The target is a bacterial ABM domain-containing protein: MFARIVSMQLKPNKSSDFHQLFEKKLLPVLRKQKGFKDEMLFEVAGGPEVMAISIWESREHAEDYARDAYPAVLEDIEGMIEKTPAVKTYLLAYSTFHKWRGPAMFPAQSPNMTPAPGVGGG

The starting binder is a 91-residue minibinder: NDPFDDALVTREEILELVRRLKAQEPRVAGDETERQALYAAYYRFRKRLGKRVTIRDMARLARRVARLSSLDGGIAMRLVRALRARRRAAA

Predicted complex (target, then binder):
């Protein structure tokens, strides 16, 4: 799996507007994307810094989102942020929350488990 | 305020600008943030297909998308300037 990390700083007094847009529009867009697994939104307490982390089944799925859907997302949030968000991608090497496939040389620690619908997003 | 800038841009001219923007992808291949700025430029210019868009509108849009990039945000501005120059030479 791949993580796409988007780091941004909100303009003053935009946190509530951003959270409403995130919940009402941005999450529905993400849920419709092929290979979407999860989305996490992180904030600095009392600060303007926000980090959105999306989890994707593959590098290709994250790239399809980046090319085909994210430009519209960026346009929607542009009035709420101080500058263009920084973007980085990482291989998801380990997660205690998402079913991680791990290296083939290590057997799973328990009988085969598949992600339940509420545990890992698509 | 140049009245020549009130001339409408054709669909083909917008598509040509988008194609030349896409030709910039190799320059940003190693920079995720700049790749996203370039994708944002594609999206914003493609949204103008089928709309009444003047040379002035294209120049305004090119200035806005230039702020998304720290490497070569001027490419869209140069492409719109070239469009304007070709139109003047044909007049």
């Amino acid at each position: 799996m791949f993580a796409r990390i988007v780091s941004m700083q909100l303009k003053p007094n935009k946190s509530s507007d951003f959270h409403q847009l995130f919940e009402k529009k941005l999450l529905p867009v993400l849920r419709k994307q092929k290979g979407f697994k999860d989305e996490m939104l992180f904030e600095v307490a009392g600060g303007p810094e926000v980090m959105a982390i999306s989890i994707w089944e593959s590098r290709e799925h994250a790239e399809d989102y980046a090319r085909d859907a994210y430009p519209a997302v960026l346009e929607d949030i542009e009035g709420m942020i101080e500058k263009t968000p920084a973007v980085k991608t990482y291989l998801l090497a380990y997660s205690t929350f998402h079913k991680w496939r791990g290296p083939a040389m290590f057997p799973a620690q328990s009988p085969n488990m598949t992600p339940a619908p509420g545990v890992g997003g698509g | 305020n140049d009245p020549f800038d009130d001339a409408l841009v054709t669909r083909e001219e917008i598509l040509e600008l988008v194609r030349r923007l896409k030709a910039q992808e190799p320059r940003v291949a190693g920079d995720e943030t700049e790749r996203q700025a370039l994708y944002a430029a594609y999206y914003r210019f493609r949204k103008r297909l089928g709309k009444r868009v003047t040379i002035r509108d294209m120049a305004r849009l090119a200035r806005r998308v230039a702020r998304l990039s720290s490497l070569d945000g001027g490419i869209a501005m140069r492409l719109v300037r070239a469009l304007r120059a070709r139109r003047r030479a044909a007049a």

The site combines a helical stretch of the target, from Glu63 to Glu78, with strand residues Arg4 and Ala86 to Thr89 and the loop at Thr84 and Pro85. The binder faces it mainly with helix 2, helped by helix 3. All structures here are models, and the binding effects estimated from them have not been tested by experiment.

Each mutant is compared with the parent, the best design up to that point.

## Leu68 to tyrosine

Binder Leu68, on helix 3, only grazes the target's Glu78 and Thr84. What does the larger ring of L68Y do?

Predicted affinity is about the same, and the parent stays. Tyr68 does pack against both residues, but the added contact brings no evident benefit.

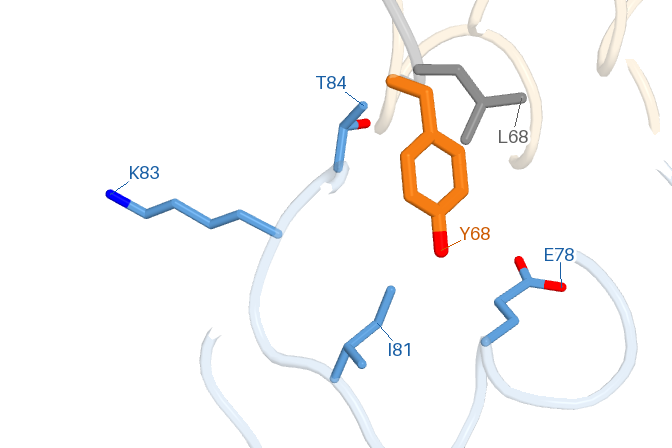
L68Y near target Glu78, Ile81, Lys83 and Thr84, with the old side chain gray, the new one orange and target residues blue. Dashes in these pictures mark polar contacts in a single prediction; a bond that most other predictions lack is treated as absent in the text.

## Gln36 to aspartate

On helix 2, binder Gln36 hydrogen-bonds to target Arg4 and the backbone of Ala66, and packs against Ala66, Tyr70 and Val87. How does the shorter, charged Q36D compare?

Predicted affinity rises sharply, and this mutant becomes the parent. Asp36 forms a salt bridge with Arg4 and still touches Tyr70. Binder Arg35 and Tyr39 lose their bonds to target Glu63, and Arg35 now sits near the like-charged Arg4. The new charge pair seems to outweigh these costs.

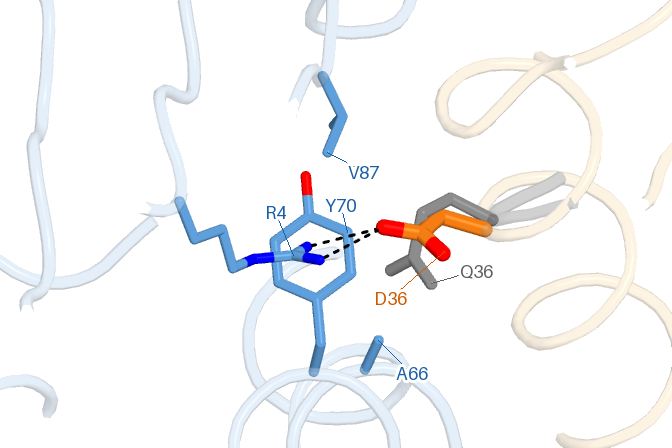
Q36D with target Arg4, Ala66, Tyr70 and Val87.

## Leu79 to histidine

Binder Leu79, on helix 4, has no lasting contact with the target. Does L79H make a difference?

The predicted effect is positive, and the replacement is carried forward. His79 makes no steady contact either, although binder Arg64 gains a salt bridge to target Glu75. Any influence is presumably indirect, and the contacts do not establish its cause.

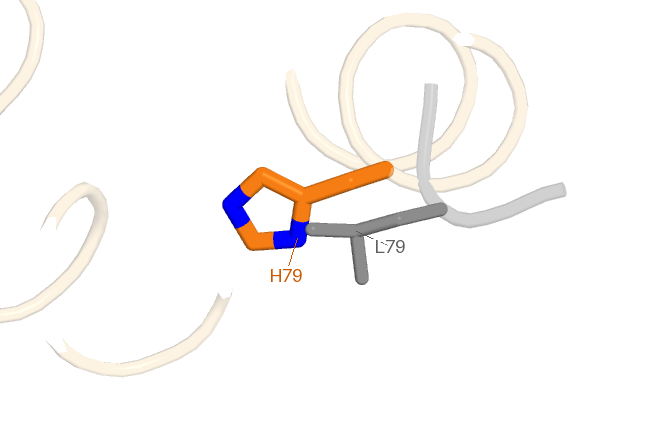
L79H, with no target residue close enough to draw.

## Asp72 to leucine

Also on helix 4, binder Asp72 lies clear of the target. What comes of removing its charge with D72L?

Predicted affinity hardly moves, so Asp72 stays. Leu72 is likewise out of contact. Elsewhere, binder Leu68 gains packing on target Thr84 while binder Thr33 loses it on target Ala86, perhaps an even trade.

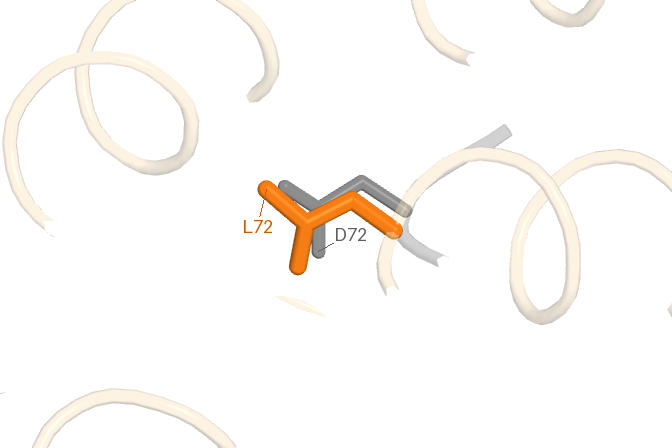
D72L, with no target residue within drawing range.

## Glu34 to methionine

Binder Glu34 belongs to helix 2 but has no steady target partner. How does E34M fare?

The prediction is essentially unchanged, and the parent stands. Met34 finds no partner, though binder Tyr43 picks up packing against target Glu75. Lying on the main binding helix apparently does not by itself make a position important.

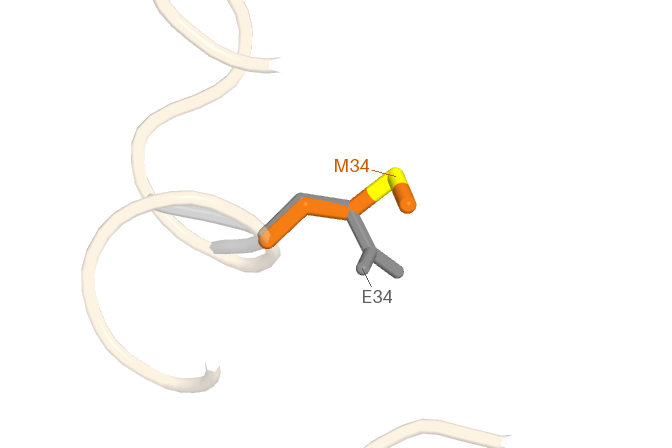
E34M, with no target residue near enough to show.

## Glu32 to valine

Binder Glu32, on helix 2, lies against target Val87, Lys88 and Thr89, hydrogen-bonding to both the side chain and backbone of Thr89. What happens with the hydrophobic E32V?

Predicted affinity falls steeply, and Glu32 is retained. The mutant has no reliably modeled placement on the target, so its contacts cannot be read. Valine's side chain cannot form hydrogen bonds, which may remove an anchor on the strand.

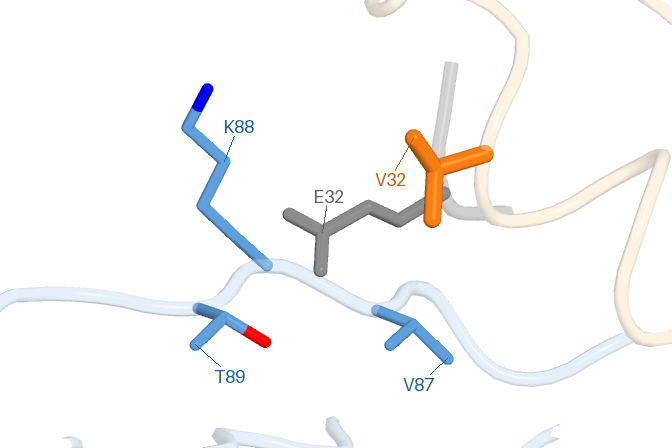
E32V laid onto the parent's pose, with target Val87, Lys88 and Thr89.

## Ala40 to glycine

The methyl group of binder Ala40, on helix 2, rests on target Pro71. What follows when A40G removes it?

The predicted effect is about neutral, and the parent is kept. Gly40 only brushes Pro71; binder Leu68 gains packing on target Thr84, and binder Arg64 loses its bridge to Glu75. The methyl contact seems to contribute little.

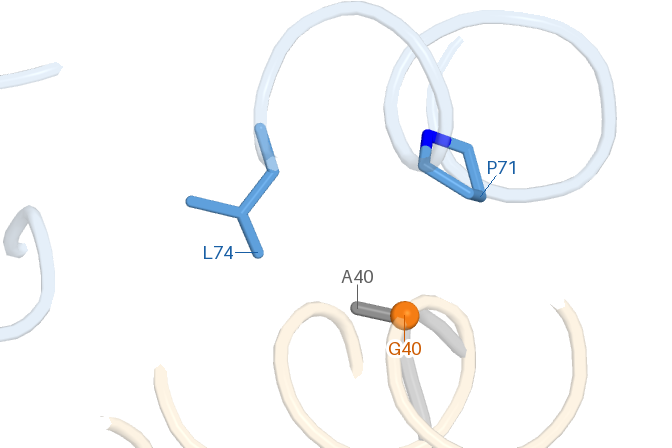
A40G with target Pro71 and Leu74.

## Glu32 to arginine

Binder Glu32 still packs along the target strand and bonds to Thr89. How does E32R, long and oppositely charged, do there?

The predicted effect is strongly negative, and the mutant is dropped. Arg32 packs on Val87 and Thr89, and both it and binder Arg35 form salt bridges with target Glu63. But the Thr89 hydrogen bonds are gone, and Arg32 approaches the positive target Arg59. Those changes probably cost more than the bridges supply.

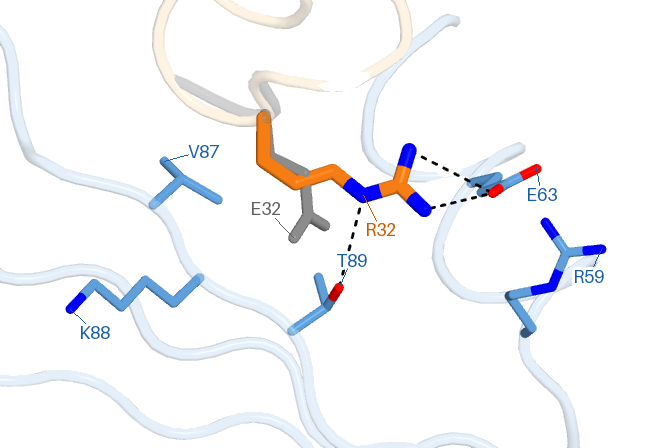
E32R with target Arg59, Glu63, Val87, Lys88 and Thr89.

## Lys47 to asparagine

Farther along helix 2, binder Lys47 forms a salt bridge with target Glu75. What is the effect of K47N?

Predicted affinity falls, so lysine stays. Asn47 holds no steady contact, likely because it lacks both the reach and the charge to engage Glu75.

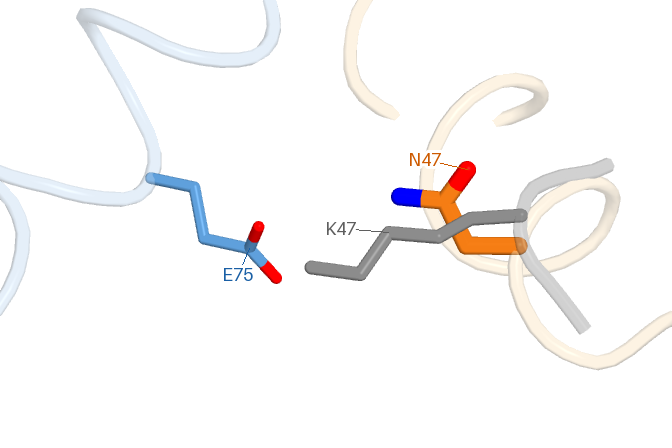
K47N with target Glu75.

## Glu32 to aspartate

Binder Glu32 bonds to target Thr89 through its carboxylate and packs on Val87 to Thr89. How does E32D, the same group on a shorter arm, compare?

Predicted affinity falls, though less than with valine or arginine, and Glu32 remains. Asp32 keeps the hydrogen bonds and touches Val87 and Lys88, but no longer packs on Thr89. Binder Thr33 also loses target Ala86, while binder Leu68 gains Thr84. Together, these replacements suggest that both the carboxylate and its reach matter.

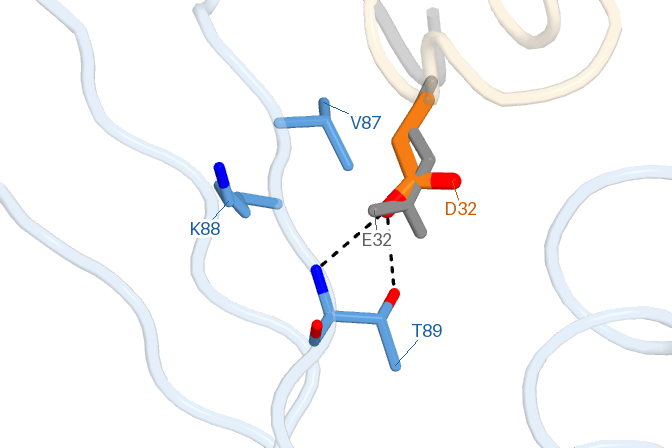
E32D with target Val87, Lys88 and Thr89.

## Asp36 to leucine

Binder Asp36 pairs with target Arg4 and packs on Tyr70, with nonpolar Ala66 and Val87 nearby. What does D36L make of this mixed setting?

There is a large fall in predicted affinity, and the parent holds. Leu36 packs against Ala66, Tyr70 and Val87, and binder Arg35 and Tyr39 recover their bonds to target Glu63. None of this appears to compensate for leaving Arg4 without its partner.

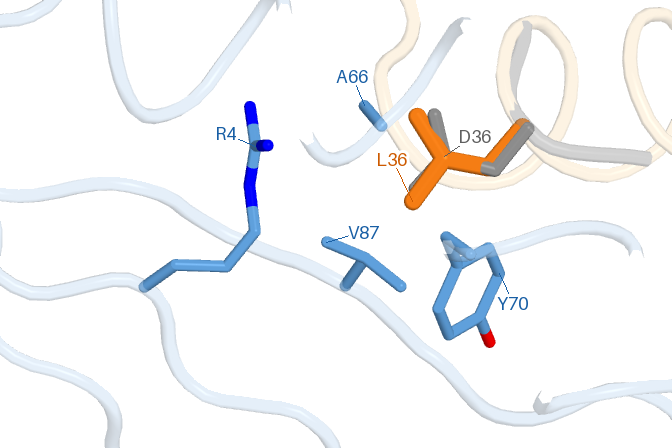
D36L with target Arg4, Ala66, Tyr70 and Val87.

## Tyr42 to methionine

Binder Tyr42, on helix 2, makes only glancing contact with target Arg67. What happens when Y42M swaps the ring for a flexible chain?

Predicted affinity rises, making this mutant the parent. Met42 has no steady target contact. Its neighbor Tyr43 gains packing on target Glu75, while binder Arg64 loses its bridge to that residue. E34M produced the same Tyr43 contact without benefit, so the contacts leave this gain unexplained.

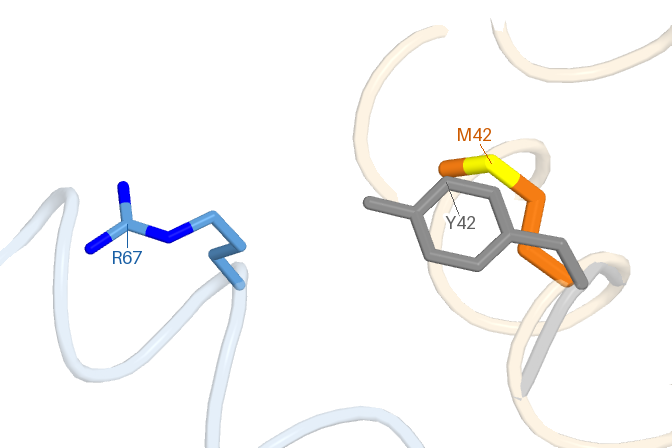
Y42M with target Arg67.

## Arg44 to glutamate

Binder Arg44, on helix 2, forms a salt bridge with target Glu78. How does the charge reversal R44E play out?

The predicted effect is negative, and Arg44 is kept. The bridge disappears and Glu44 lies close to target Glu75. Repulsion from this acidic patch is a plausible cause.

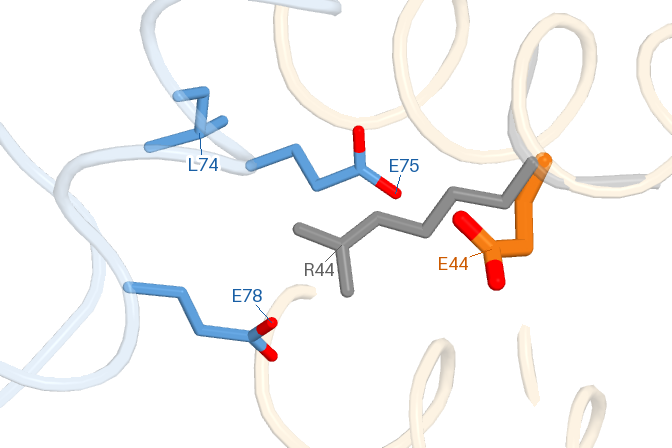
R44E with target Leu74, Glu75 and Glu78.

## Tyr39 to lysine

On helix 2, binder Tyr39 packs against target Ala66 and Arg67. What does Y39K do at this spot?

Predicted affinity drops a long way, so tyrosine stays. Lys39 touches only Arg67, and binder Tyr43 loses its packing on target Glu75. A slender chain probably covers this surface less well than a ring, and a positive charge may sit poorly beside arginine.

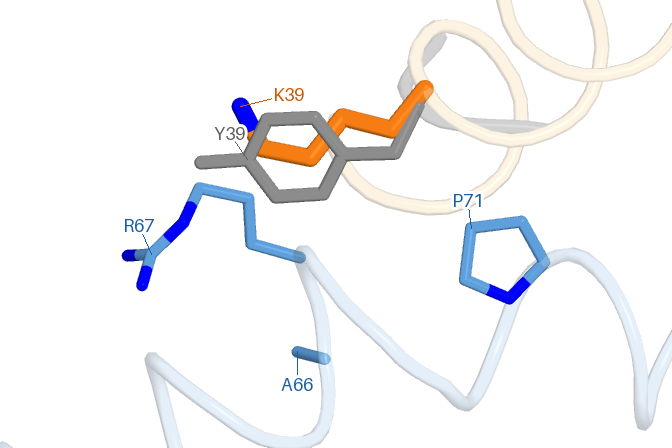
Y39K with target Ala66, Arg67 and Pro71.

## Asp36 to asparagine

Binder Asp36 bridges to target Arg4 and touches Tyr70. What results from D36N, which keeps the shape and removes the charge?

Predicted affinity falls, and the parent is unchanged. Asn36 hydrogen-bonds to Arg4 and packs on Tyr70 and Val87. Binder Arg35 moves clear of Arg4, and it and Tyr39 regain their bonds to target Glu63. Since glutamine, asparagine and leucine all allow those Glu63 bonds yet trail aspartate, the negative charge is likely the deciding feature.

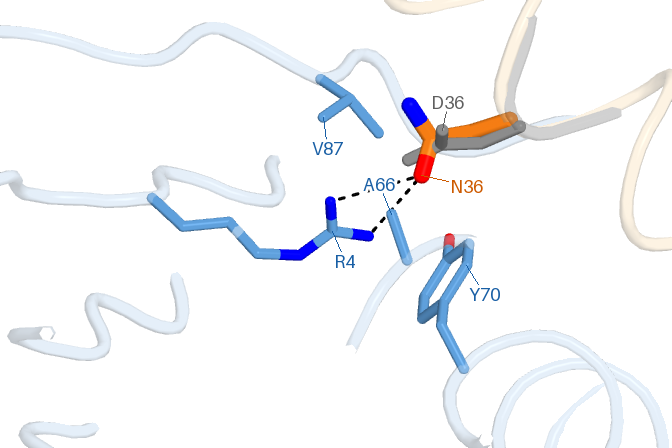
D36N with target Arg4, Ala66, Tyr70 and Val87.

## Ser70 to proline

Binder Ser70, on helix 4, has no sustained target contact. What comes of constraining its backbone with S70P?

The predicted effect is negative, and serine is retained. Pro70 stays out of contact, but the interface shifts at the target strand. Binder Gly30 gains a backbone hydrogen bond to Thr89, and binder Asp31 packs and forms a salt bridge with Lys88. Meanwhile, binder Glu32 loses its hold on Lys88 and the Thr89 backbone. Proline may alter the fold enough to unsettle that anchor.

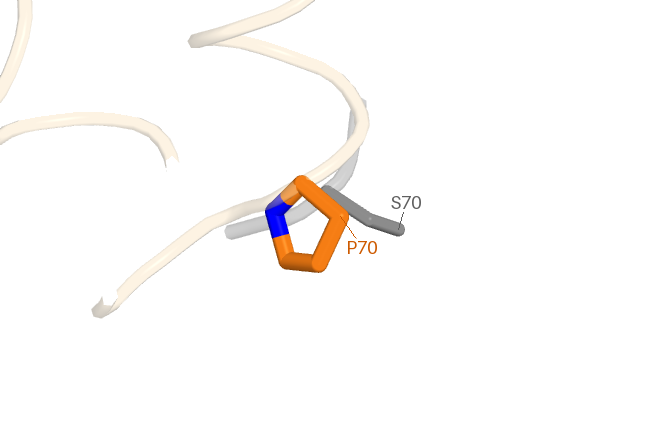
S70P, with no target residue close enough to draw.

## Arg44 to proline

Binder Arg44 reaches target Glu78 from within helix 2. How does R44P fare?

Predicted affinity falls heavily, and the mutant is set aside. Pro44 has no steady target contact. Proline also lacks the backbone amide hydrogen that a helix uses, so it may distort the main binding helix.

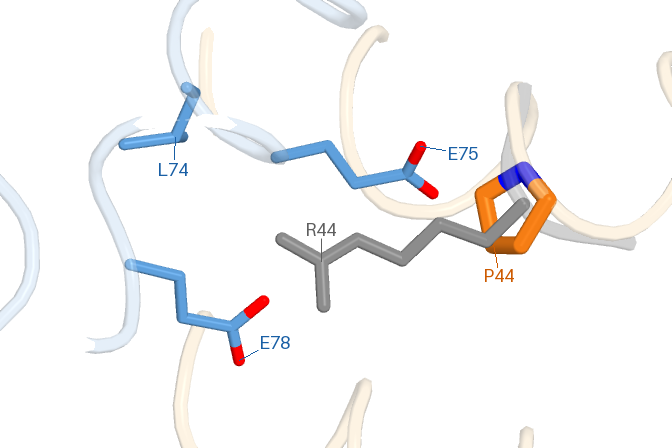
R44P with target Leu74, Glu75 and Glu78.

## Arg44 to glutamine

Binder Arg44 pairs its charge with target Glu78. What does the neutral, polar R44Q do in its place?

Predicted affinity stays about level, and the parent is kept. Gln44 hydrogen-bonds to target Glu75, while binder Arg64 gains a salt bridge to Glu75 and packs on Glu78. The original bridge thus seems replaceable, and the losses with glutamate and proline may owe more to repulsion and helix strain.

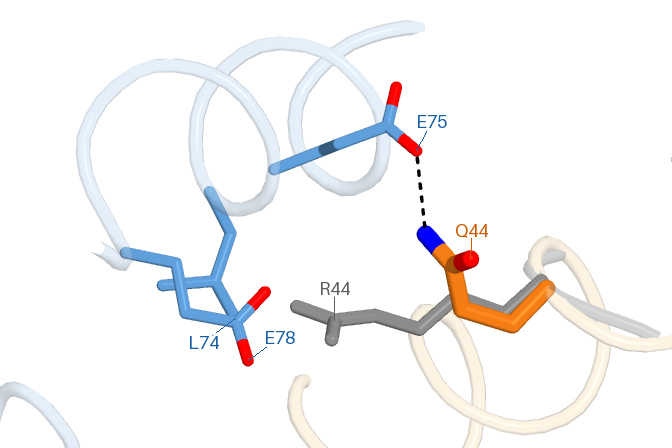
R44Q with target Leu74, Glu75 and Glu78.

## What the target asks of a binder

The best design carries Q36D+L79H+Y42M, with a confidently modeled interface and predicted affinity far above the start: NDPFDDALVTREEILELVRRLKAQEPRVAGDETERDALYAAMYRFRKRLGKRVTIRDMARLARRVARLSSLDGGIAMRHVRALRARRRAAA

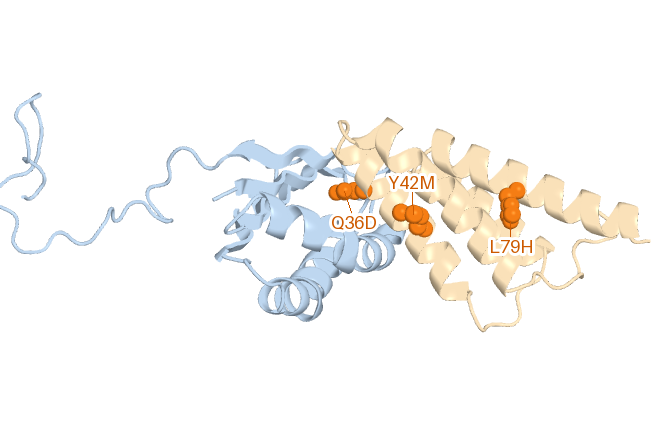
The final complex, with the target pale blue, the binder pale orange and side chains that differ from the start as orange spheres.

The predictions favor an interface carried by binder helix 2, with acidic side chains toward the target's strands. Position 36 does best with aspartate, paired with target Arg4, and position 32 with glutamate, long enough to both bond to and pack on Thr89. Neutral residues at either position, or a positive one at 32, lower predicted affinity even where they add other contacts.

Against the target's helical stretch, the models favor tyrosine over lysine at binder position 39, covering Ala66 and Arg67. Binder Tyr43 packs on Pro71, Ala72 and Glu75, though it is never varied. The acidic Glu75 and Glu78 are best met by lysine at binder position 47 and arginine or glutamine at 44, with binder Arg64 also reaching Glu78.

Met42 and His79 improve the prediction without steady target contacts, for reasons that remain unclear. The predictions argue against a negative charge at 44, proline at 44 or 70, and trading away the interactions with target Arg4 or Thr89 for contacts elsewhere.